Designing a nanobody against an Immunity protein 63 domain

The starting design is a nanobody set against an Immunity protein 63 domain-containing protein from Lactobacillales.

Target: MSNLELQKKDLLKEIEKLGYSSLRYSIFSEEKPGEWEVVIGYNQVENLYFVYGTMDRGSVNGKHVYHTFQEAKTKFLDFLADIVIINRYYVKEGMPVNYLSPLWDDVTD

Starting binder: EVQLVESGGGVVQPGGSLRLSCAASGFTSFIFGDYWYRQAAGIERELIASIDGNGNTYYVDSVKGRFTISRDNSENTMYLQMNSLRAEDTGLYYCATLYVGSRKISPVWGQGTLVTVSS

Predicted structure:
């Protein structure tokens, strides 16, 4: 199993532990991400991890780059947590949410 | 530290137009949305328009079709184009940015720019 495959399994385990499975994320994928997606990837040429969100105002110029998986993992999970927080704020304020998720629909059955 | 500066307010006749600008500086975290609020004398500040990181927009019914929010990320500036202005649009217009980092929502407000619609 490659280092990236082990790291992906670690991230998926953390996502499940945190209850973030309904969020939009991409882990070491070559597919183009969609709207509101948090991305973690690895640049094999430069040996650097990168983390960004497709909703970030500066996402083209604002990719966060890290030498270690642990730093990138921390940022990626913080990004996911931040999406939960802002969407709960949107619900509280009566503003449109980014997308439907049980994480900010506190009245779901 | 994020700072927001509004400009473009002024006095205009009913049916006129104004374009408000909101210049932003100091971004150190990602931003989930940009907003325009207005406050008429004696009432609470109300959200009137928003634009998110993907360009999706929202408007309250009272301005829909008359106001347009837009953003120029290369200049780090948000705009509110206000057409067909009415007396009830008179008020102090604030831009606001919501950014989230380290699991904390950090709203930032500008100082406001005054719009007066009078005959």
């Amino acid at each position: 199993m490659s280092n990236l495959e082990l790291q992906k399994k670690d991230l998926l385990k953390e996502i499940e532990k945190l209850g973030y499975s309904s969020l939009r994320y991409s882990i070491f994928s070559e597919e183009k991400p969609g709207e509101w997606e948090v991305v973690i990837g690895y640049n094999q040429v430069e040996n650097l991890y990168f983390v960004y969100g497709t909703m970030d105002r500066g996402s083209v110029n604002g990719k966060h780059v890290y030498h270690t998986f642990q730093e990138a993992k921390t940022k990626f999970l913080d990004f996911l947590a931040d999406i939960v927080i802002i969407n709960r704020y949107y619900v509280k304020e009566g503003m449109p949410v980014n997308y439907l998720s049980p994480l900010w629909d506190d009245v779901t059955d | 530290e994020v700072q927001l500066v509004e400009s473009g307010g002024g006095v205009v006749q009913p049916g006129g137009s104004l374009r408000l600008s909101c210049a932003a500086s100091g971004f150190t975290s990602f931003i989930f949305g940009d907003y325009w609020y207005r406050q008429a004398a004696g009432i609470e500040r109300e959200l009137i328009a928003s634009i998110d990181g993907n360009g999706n927009t929202y408007y309250v019914d009272s301005v829909k079709g008359r106001f347009t929010i837009s953003r120029d990320n290369s200049e780090n500036t948000m705009y509110l184009q206000m057409n067909s202005l009415r007396a009830e649009d008179t008020g102090l217009y604030y831009c606001a940015t919501l950014y989230v980092g380290s699991r904390k929502i950090s709203p930032v407000w500008g100082q406001g720019t005054l719009v007066t619609v009078s005959s």

Numbering runs sequentially along each chain, not by an antibody scheme. The binder's CDR3 lies against a target helix bearing Asp78, Asp82, Ile85, Ile86 and Tyr89. CDR1 reaches from that helix to the target loop holding Arg57, while CDR2 meets target Trp36, Met55 and Pro96. All structures and effects on binding here are a prediction model's estimates, not measurements. Each mutant alters the parent, the best binder so far.

1. Problem: Characterise the predicted binding outcome of changing phenylalanine 30 to isoleucine, aspartate 52 to asparagine and leucine 98 to glutamate. On the target, the first touches Asp56 and Phe79, the second Trp36, and the third Ile86 and Tyr89. Solution: Impaired binding is predicted. The mutant cannot be placed reliably, so its contacts are unknown. Glutamate may be unwelcome beside an already acidic helix.

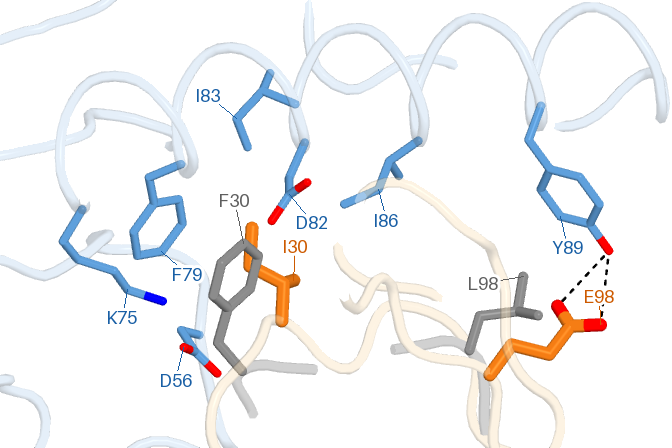
Phenylalanine 30 to isoleucine and leucine 98 to glutamate near target Phe79, Ile86 and Tyr89, with old side chains gray, new ones orange and target residues blue. Each close-up shows one of several predicted models, with close polar atoms joined by dashes; only those that persist from model to model count as bonds in the text.

2. Problem: Is predicted binding better after glycine 53 to phenylalanine, leucine 98 to glutamate and valine 100 to arginine, or not? Gly53 grazes target Trp36 and Met55, Leu98 meets target Ile86 and Tyr89, and Val100 rests on target Asp82 and Ile86. Solution: No, it is predicted to be worse. No dependable pose emerges, but putting charges in place of the hydrophobic side chains covering target Ile86 is a plausible cost.

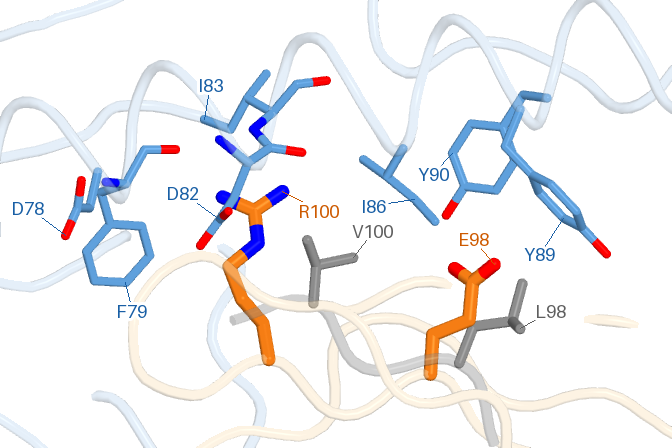
Valine 100 to arginine and leucine 98 to glutamate, laid onto the parent's pose near target Asp82, Ile86 and Tyr89.

3. Problem: A mutant changes aspartate 52 to asparagine and glycine 101 to tyrosine. Asp52 touches target Trp36, and Gly101 has no regular partner. True or false: it is predicted to bind less tightly than the parent. Solution: False; computed binding is roughly equal, and the parent stays. The charge at binder position 52 may be dispensable, though the pose is too uncertain to tell.

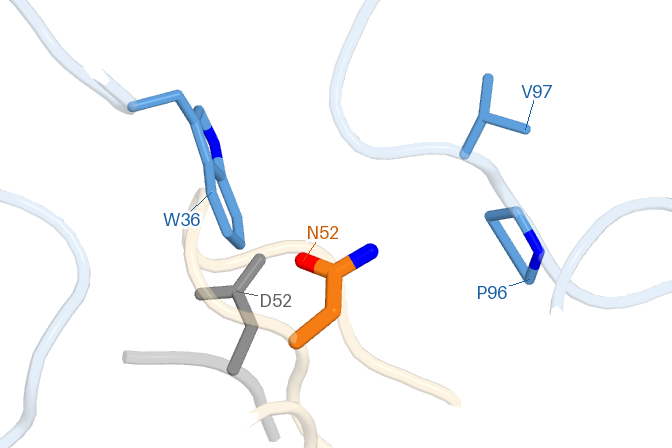
Aspartate 52 to asparagine beside target Trp36, Pro96 and Val97.

4. Problem: Should asparagine 54 to arginine, leucine 98 to tryptophan and glycine 101 to lysine be considered a downgrade? Asn54 lies against target Glu35, Trp36 and Met55, Leu98 meets target Ile86 and Tyr89, and Gly101 makes no lasting contact. Solution: Yes, a predicted downgrade. Larger side chains may crowd occupied sites, but there is no trustworthy pose to confirm this.

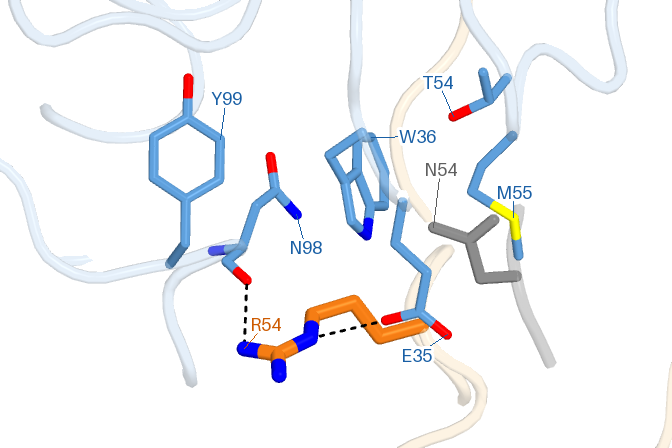
Asparagine 54 to arginine near target Glu35, Trp36 and Met55.

5. Problem: Characterise the modelled effect of phenylalanine 30 to leucine with asparagine 54 to glycine. Phe30 contacts target Asp56 and Phe79, and Asn54 contacts target Glu35, Trp36 and Met55. Solution: Modelled binding improves, and this mutant becomes the parent. Leu30 settles among target Met55, Phe79 and Ile83, Gly54 only brushes target Glu35 and Trp36, and binder Ile31 leaves target Arg57. Leucine probably suits that hydrophobic patch, although either substitution could supply the gain.

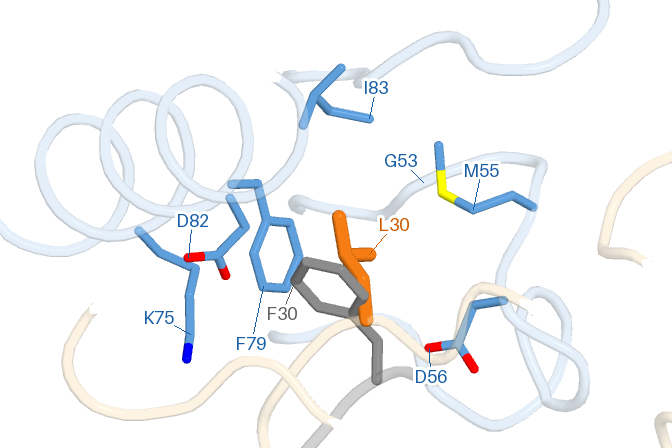
Phenylalanine 30 to leucine near target Met55, Phe79 and Ile83.

6. Problem: Is expected binding better after tyrosine 35 to histidine and glycine 53 to methionine, or not? In this parent, Tyr35 just reaches target Met95, and Gly53 skims target Trp36, Thr54 and Met55. Solution: No, it is expected to be far worse. The mutant has no settled placement, and such light original contacts do not explain so large a drop.

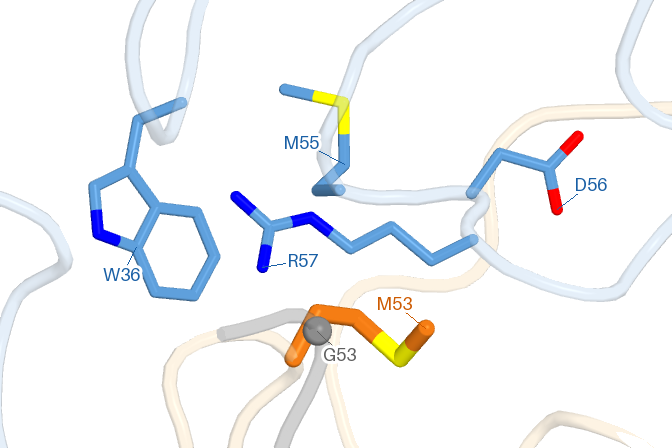
Glycine 53 to methionine near target Trp36, Met55 and Arg57.

7. Problem: Take glycine 33 to isoleucine, serine 102 to arginine and proline 107 to aspartate, at positions that do not consistently touch the target. True or false: predicted binding is weaker than the parent's. Solution: False; it is predicted to be tighter, and all three substitutions carry forward. Ile33 now leans on target Tyr90 and binder Asn76 gains target Gly58, although binder Ser29 loses a hydrogen bond to target Asp82. Arg102 and Asp107 find no stable partner. Added packing against the tyrosine is the likeliest reason, but indirect effects remain possible.

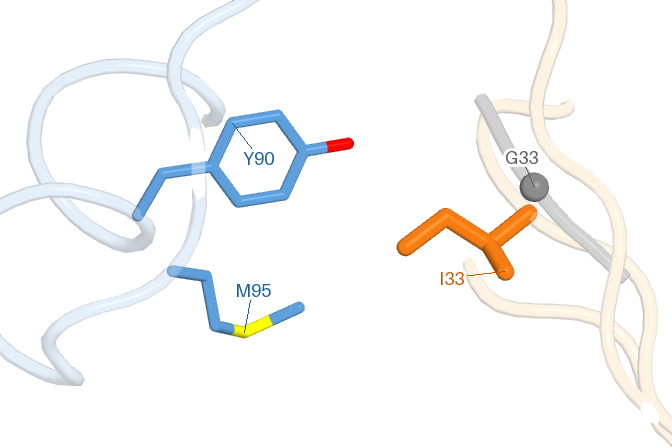
Glycine 33 to isoleucine beside target Tyr90 and Met95.

8. Problem: We would like to know whether phenylalanine 32 to leucine, aspartate 34 to methionine and isoleucine 105 to leucine make a downgrade. Phe32 contacts target Met55, Asp82, Ile83 and Ile86, Asp34 forms a salt bridge with target Arg57, and Ile105 covers target Ile85, Ile86 and Tyr89. Solution: Yes, a computed downgrade. The binder adopts a different pose, with Leu32 on target Ile86, Tyr89 and Tyr90 and neither Met34 nor Leu105 steadily engaged. Losing the charge pair and the CDR3 packing probably contributes.

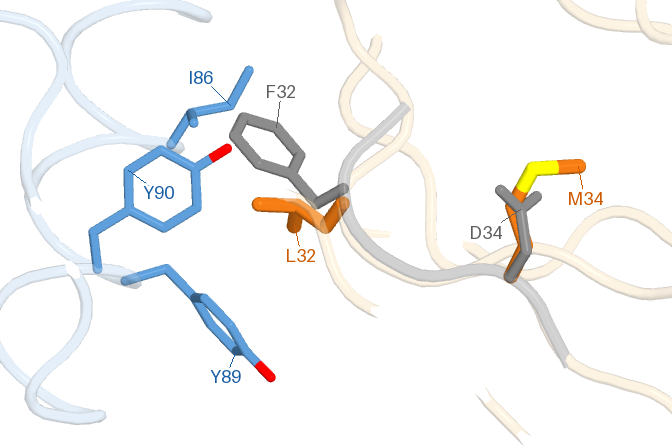
Phenylalanine 32 to leucine and aspartate 34 to methionine, with the parent laid onto the new pose near target Ile86, Tyr89 and Tyr90.

9. Problem: Characterise the predicted outcome of serine 29 to leucine and leucine 30 to tyrosine. Ser29 grazes target Asp56 and Phe79, while Leu30 sits against target Met55, Asp56, Phe79 and Ile83. Solution: Predicted binding is impaired. The pose shifts: Leu29 meets target Asp56, His64 and Phe79, and binder Ile31 moves onto the helix, but Tyr30 only skims target Met55 to Arg57. Backbone hydrogen bonds to target Asp56, Arg57 and Lys75 disappear. Tyrosine may be too large and polar for leucine's niche.

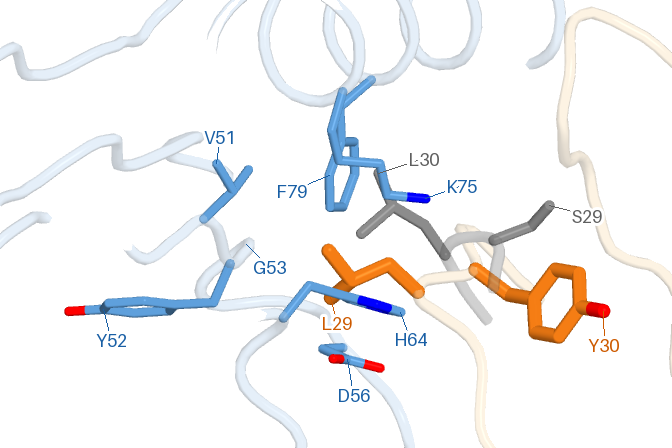
Leucine 30 to tyrosine and serine 29 to leucine near target Asp56, His64 and Phe79.

10. Problem: Is computed binding better after isoleucine 33 to valine and valine 100 to arginine, or not? Ile33 touches target Tyr90, and Val100 touches target Asp82, Ile85 and Ile86. Solution: No, it is computed to be much worse. Val33 keeps its partner. Arg100 forms a salt bridge with target Asp82 and retains Ile85 but gives up Ile86, and binder Asn76 leaves target Gly58. The new charge pair apparently cannot repay the lost packing, though the shorter Val33 may share the blame.

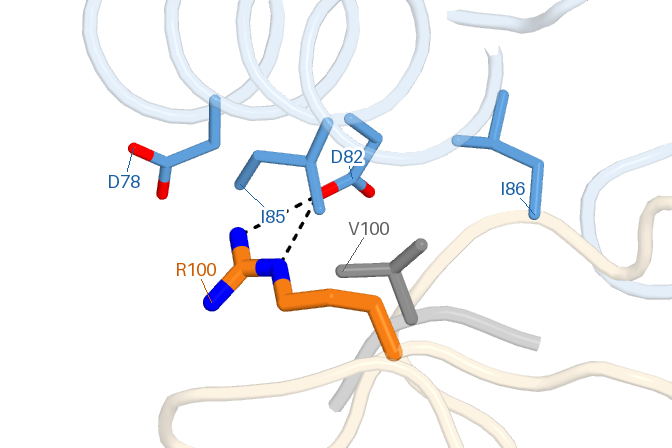
Valine 100 to arginine near target Asp82, Ile85 and Ile86.

11. Problem: Consider isoleucine 33 to methionine, glycine 54 to leucine and valine 100 to lysine. Ile33 meets target Tyr90, Gly54 brushes target Glu35 and Trp36, and Val100 contacts target Asp82, Ile85 and Ile86. True or false: modelled binding weakens. Solution: True, it is modelled to bind far less tightly. The pose is unresolved, so no cause can be assigned, but a long cation at position 100 again accompanies a loss.

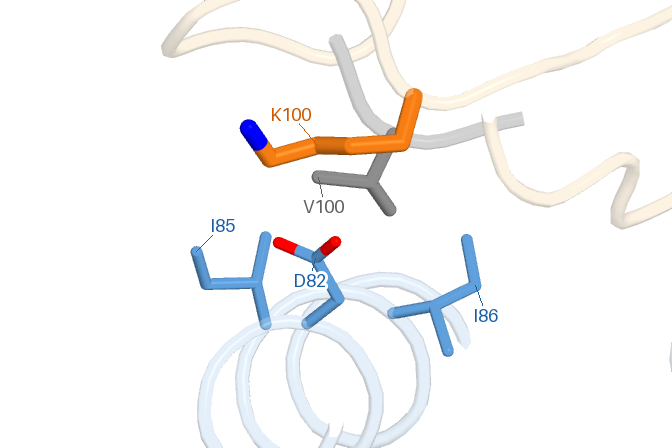
Valine 100 to lysine beside target Asp82, Ile85 and Ile86.

12. Problem: Is a mutant with leucine 30 to isoleucine, isoleucine 33 to leucine and arginine 103 to tryptophan a downgrade? Leu30 contacts target Met55, Asp56, Phe79 and Ile83, and Ile33 target Tyr90. Arg103 forms salt bridges with target Asp78 and Asp82 and lies on Ile85. Solution: Yes, a large predicted downgrade. Leu33 adds target Met95, but Ile30 merely grazes target Asp56, and Trp103 rests on target Ala81 and Ile85 without either salt bridge. Backbone hydrogen bonds to target Asp56 and Arg57 also go. Lost charge pairing and a poorer fit for beta-branched isoleucine may both matter.

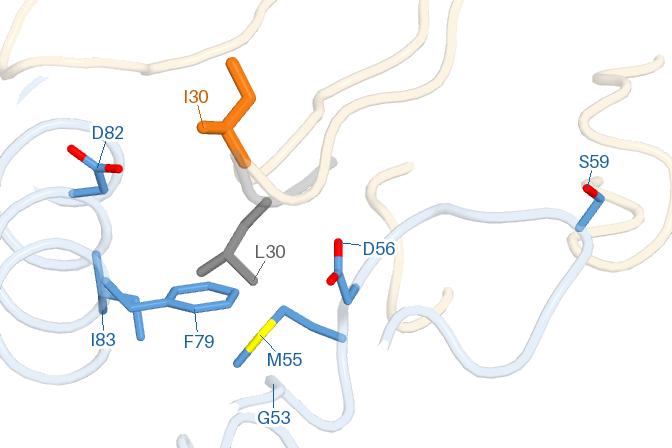
Leucine 30 to isoleucine near target Met55, Asp56, Phe79 and Ile83.

13. Problem: Characterise the expected outcome of serine 29 to glutamate, aspartate 34 to glutamate and valine 100 to leucine. Ser29 lightly touches target Asp56 and Phe79, Asp34 pairs with target Arg57, and Val100 meets target Asp82, Ile85 and Ile86. Solution: Severely impaired binding is expected. Leu100 keeps valine's partners, but Glu29 only just reaches target Gly62, and Glu34 loses the salt bridge. Since the charge at 34 is unchanged, that bridge may depend on side-chain length.

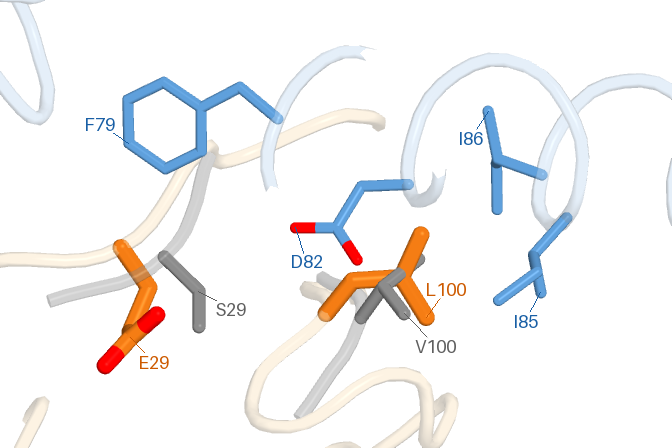
Valine 100 to leucine and serine 29 to glutamate, with target Phe79, Asp82, Ile85 and Ile86.

14. Problem: Is predicted binding better after threonine 28 to asparagine, glycine 53 to leucine and leucine 98 to arginine, or not? Thr28 makes a backbone hydrogen bond to target Lys75, Gly53 skims target Trp36 and Met55, and Leu98 touches target Ile86 and Tyr89. Solution: Better, yes, by prediction, and this becomes the parent. In a shifted pose, Asn28 hydrogen-bonds to target His64, and Arg98 both lies against and hydrogen-bonds to target Tyr89. Leu53 presses on target Trp36 and Met55, and both it and binder Phe32 gain backbone hydrogen bonds to target Tyr90, while binder Leu30 leaves target Phe79. Closer engagement of the tyrosines probably helps. Mutants with phenylalanine or methionine at 53 fare poorly, so hydrophobic bulk alone seems insufficient.

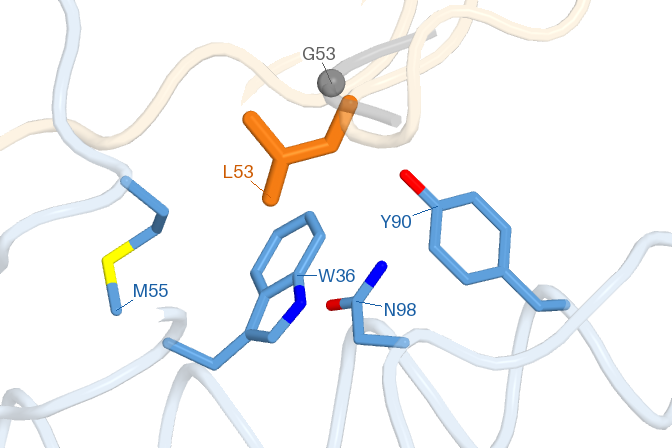
Glycine 53 to leucine, with the earlier binder laid onto the new pose near target Trp36, Met55 and Tyr90.

15. Problem: Take phenylalanine 27 to glutamine, aspartate 52 to leucine and isoleucine 105 to tryptophan. Phe27 has no regular target partner, Asp52 now meets target Tyr90 and Met95, and Ile105 meets target Ile85 and Tyr89. True or false: computed binding weakens. Solution: True, the predicted loss is large. Leu52 adds target Pro96 and Trp105 adds target Ile86, but the binder shifts and CDR1 loses packing against target Asp56, Arg57 and Tyr89. The added bulk may displace that loop, or Phe27 may support it from within.

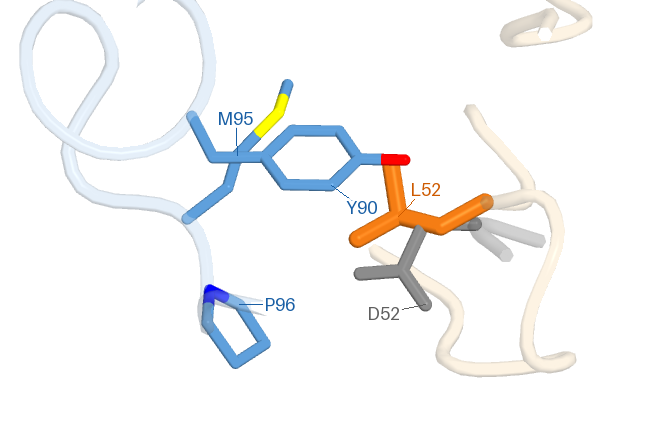
Aspartate 52 to leucine beside target Tyr90, Met95 and Pro96.

16. Problem: Should leucine 30 to aspartate with glycine 101 to isoleucine count as a downgrade? Leu30 contacts target Met55, Asp56 and Ile86, and Gly101 brushes target Asp82. Solution: Yes, a steep predicted downgrade. No reliable pose is available, but aspartate would presumably bring a negative charge into a largely hydrophobic site beside target Asp56.

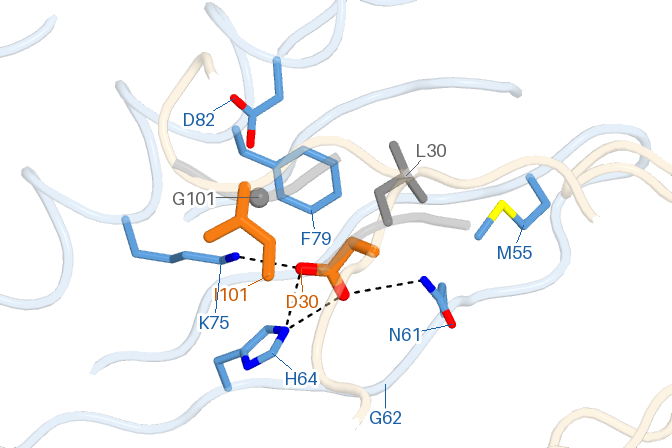
Leucine 30 to aspartate and glycine 101 to isoleucine, with target Met55, Phe79 and Asp82.

The best design is mutant 14, predicted to bind far better than the start. It carries Leu30 and Gly54 from mutant 5, Ile33, Arg102 and Asp107 from mutant 7, and its own Asn28, Leu53 and Arg98.

Final binder: EVQLVESGGGVVQPGGSLRLSCAASGFNSLIFIDYWYRQAAGIERELIASIDLGGNTYYVDSVKGRFTISRDNSENTMYLQMNSLRAEDTGLYYCATRYVGRRKISDVWGQGTLVTVSS

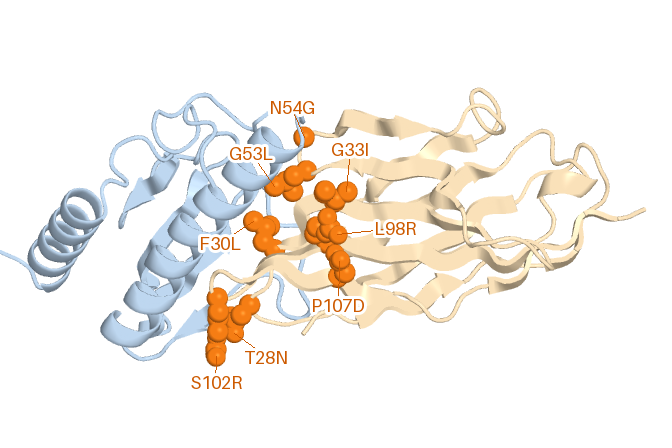
The final complex, with the target pale blue, the binder pale orange and side chains that differ from the start as orange spheres.

No substitution is tested alone, so the target's preferences are inferred from combinations. Along the target helix bearing Ile85, Ile86, Tyr89 and Tyr90, the predictions favor hydrophobic cover from binder Phe32, Ile33, Val100 and Ile105. They also favor leucines at binder positions 30 and 53, both against target Met55. Polar pairs surround this core: binder Asp34 with target Arg57, binder Arg103 with target Asp78, binder Arg98 with target Tyr89, and binder Asn28 with target His64.

The predictions argue against long cations at binder position 100, glutamate at 98, and isoleucine, tyrosine or aspartate at 30. They also discourage replacing binder Asp34, Arg103 or Ile105, and gaining new contacts at the price of the existing salt bridges.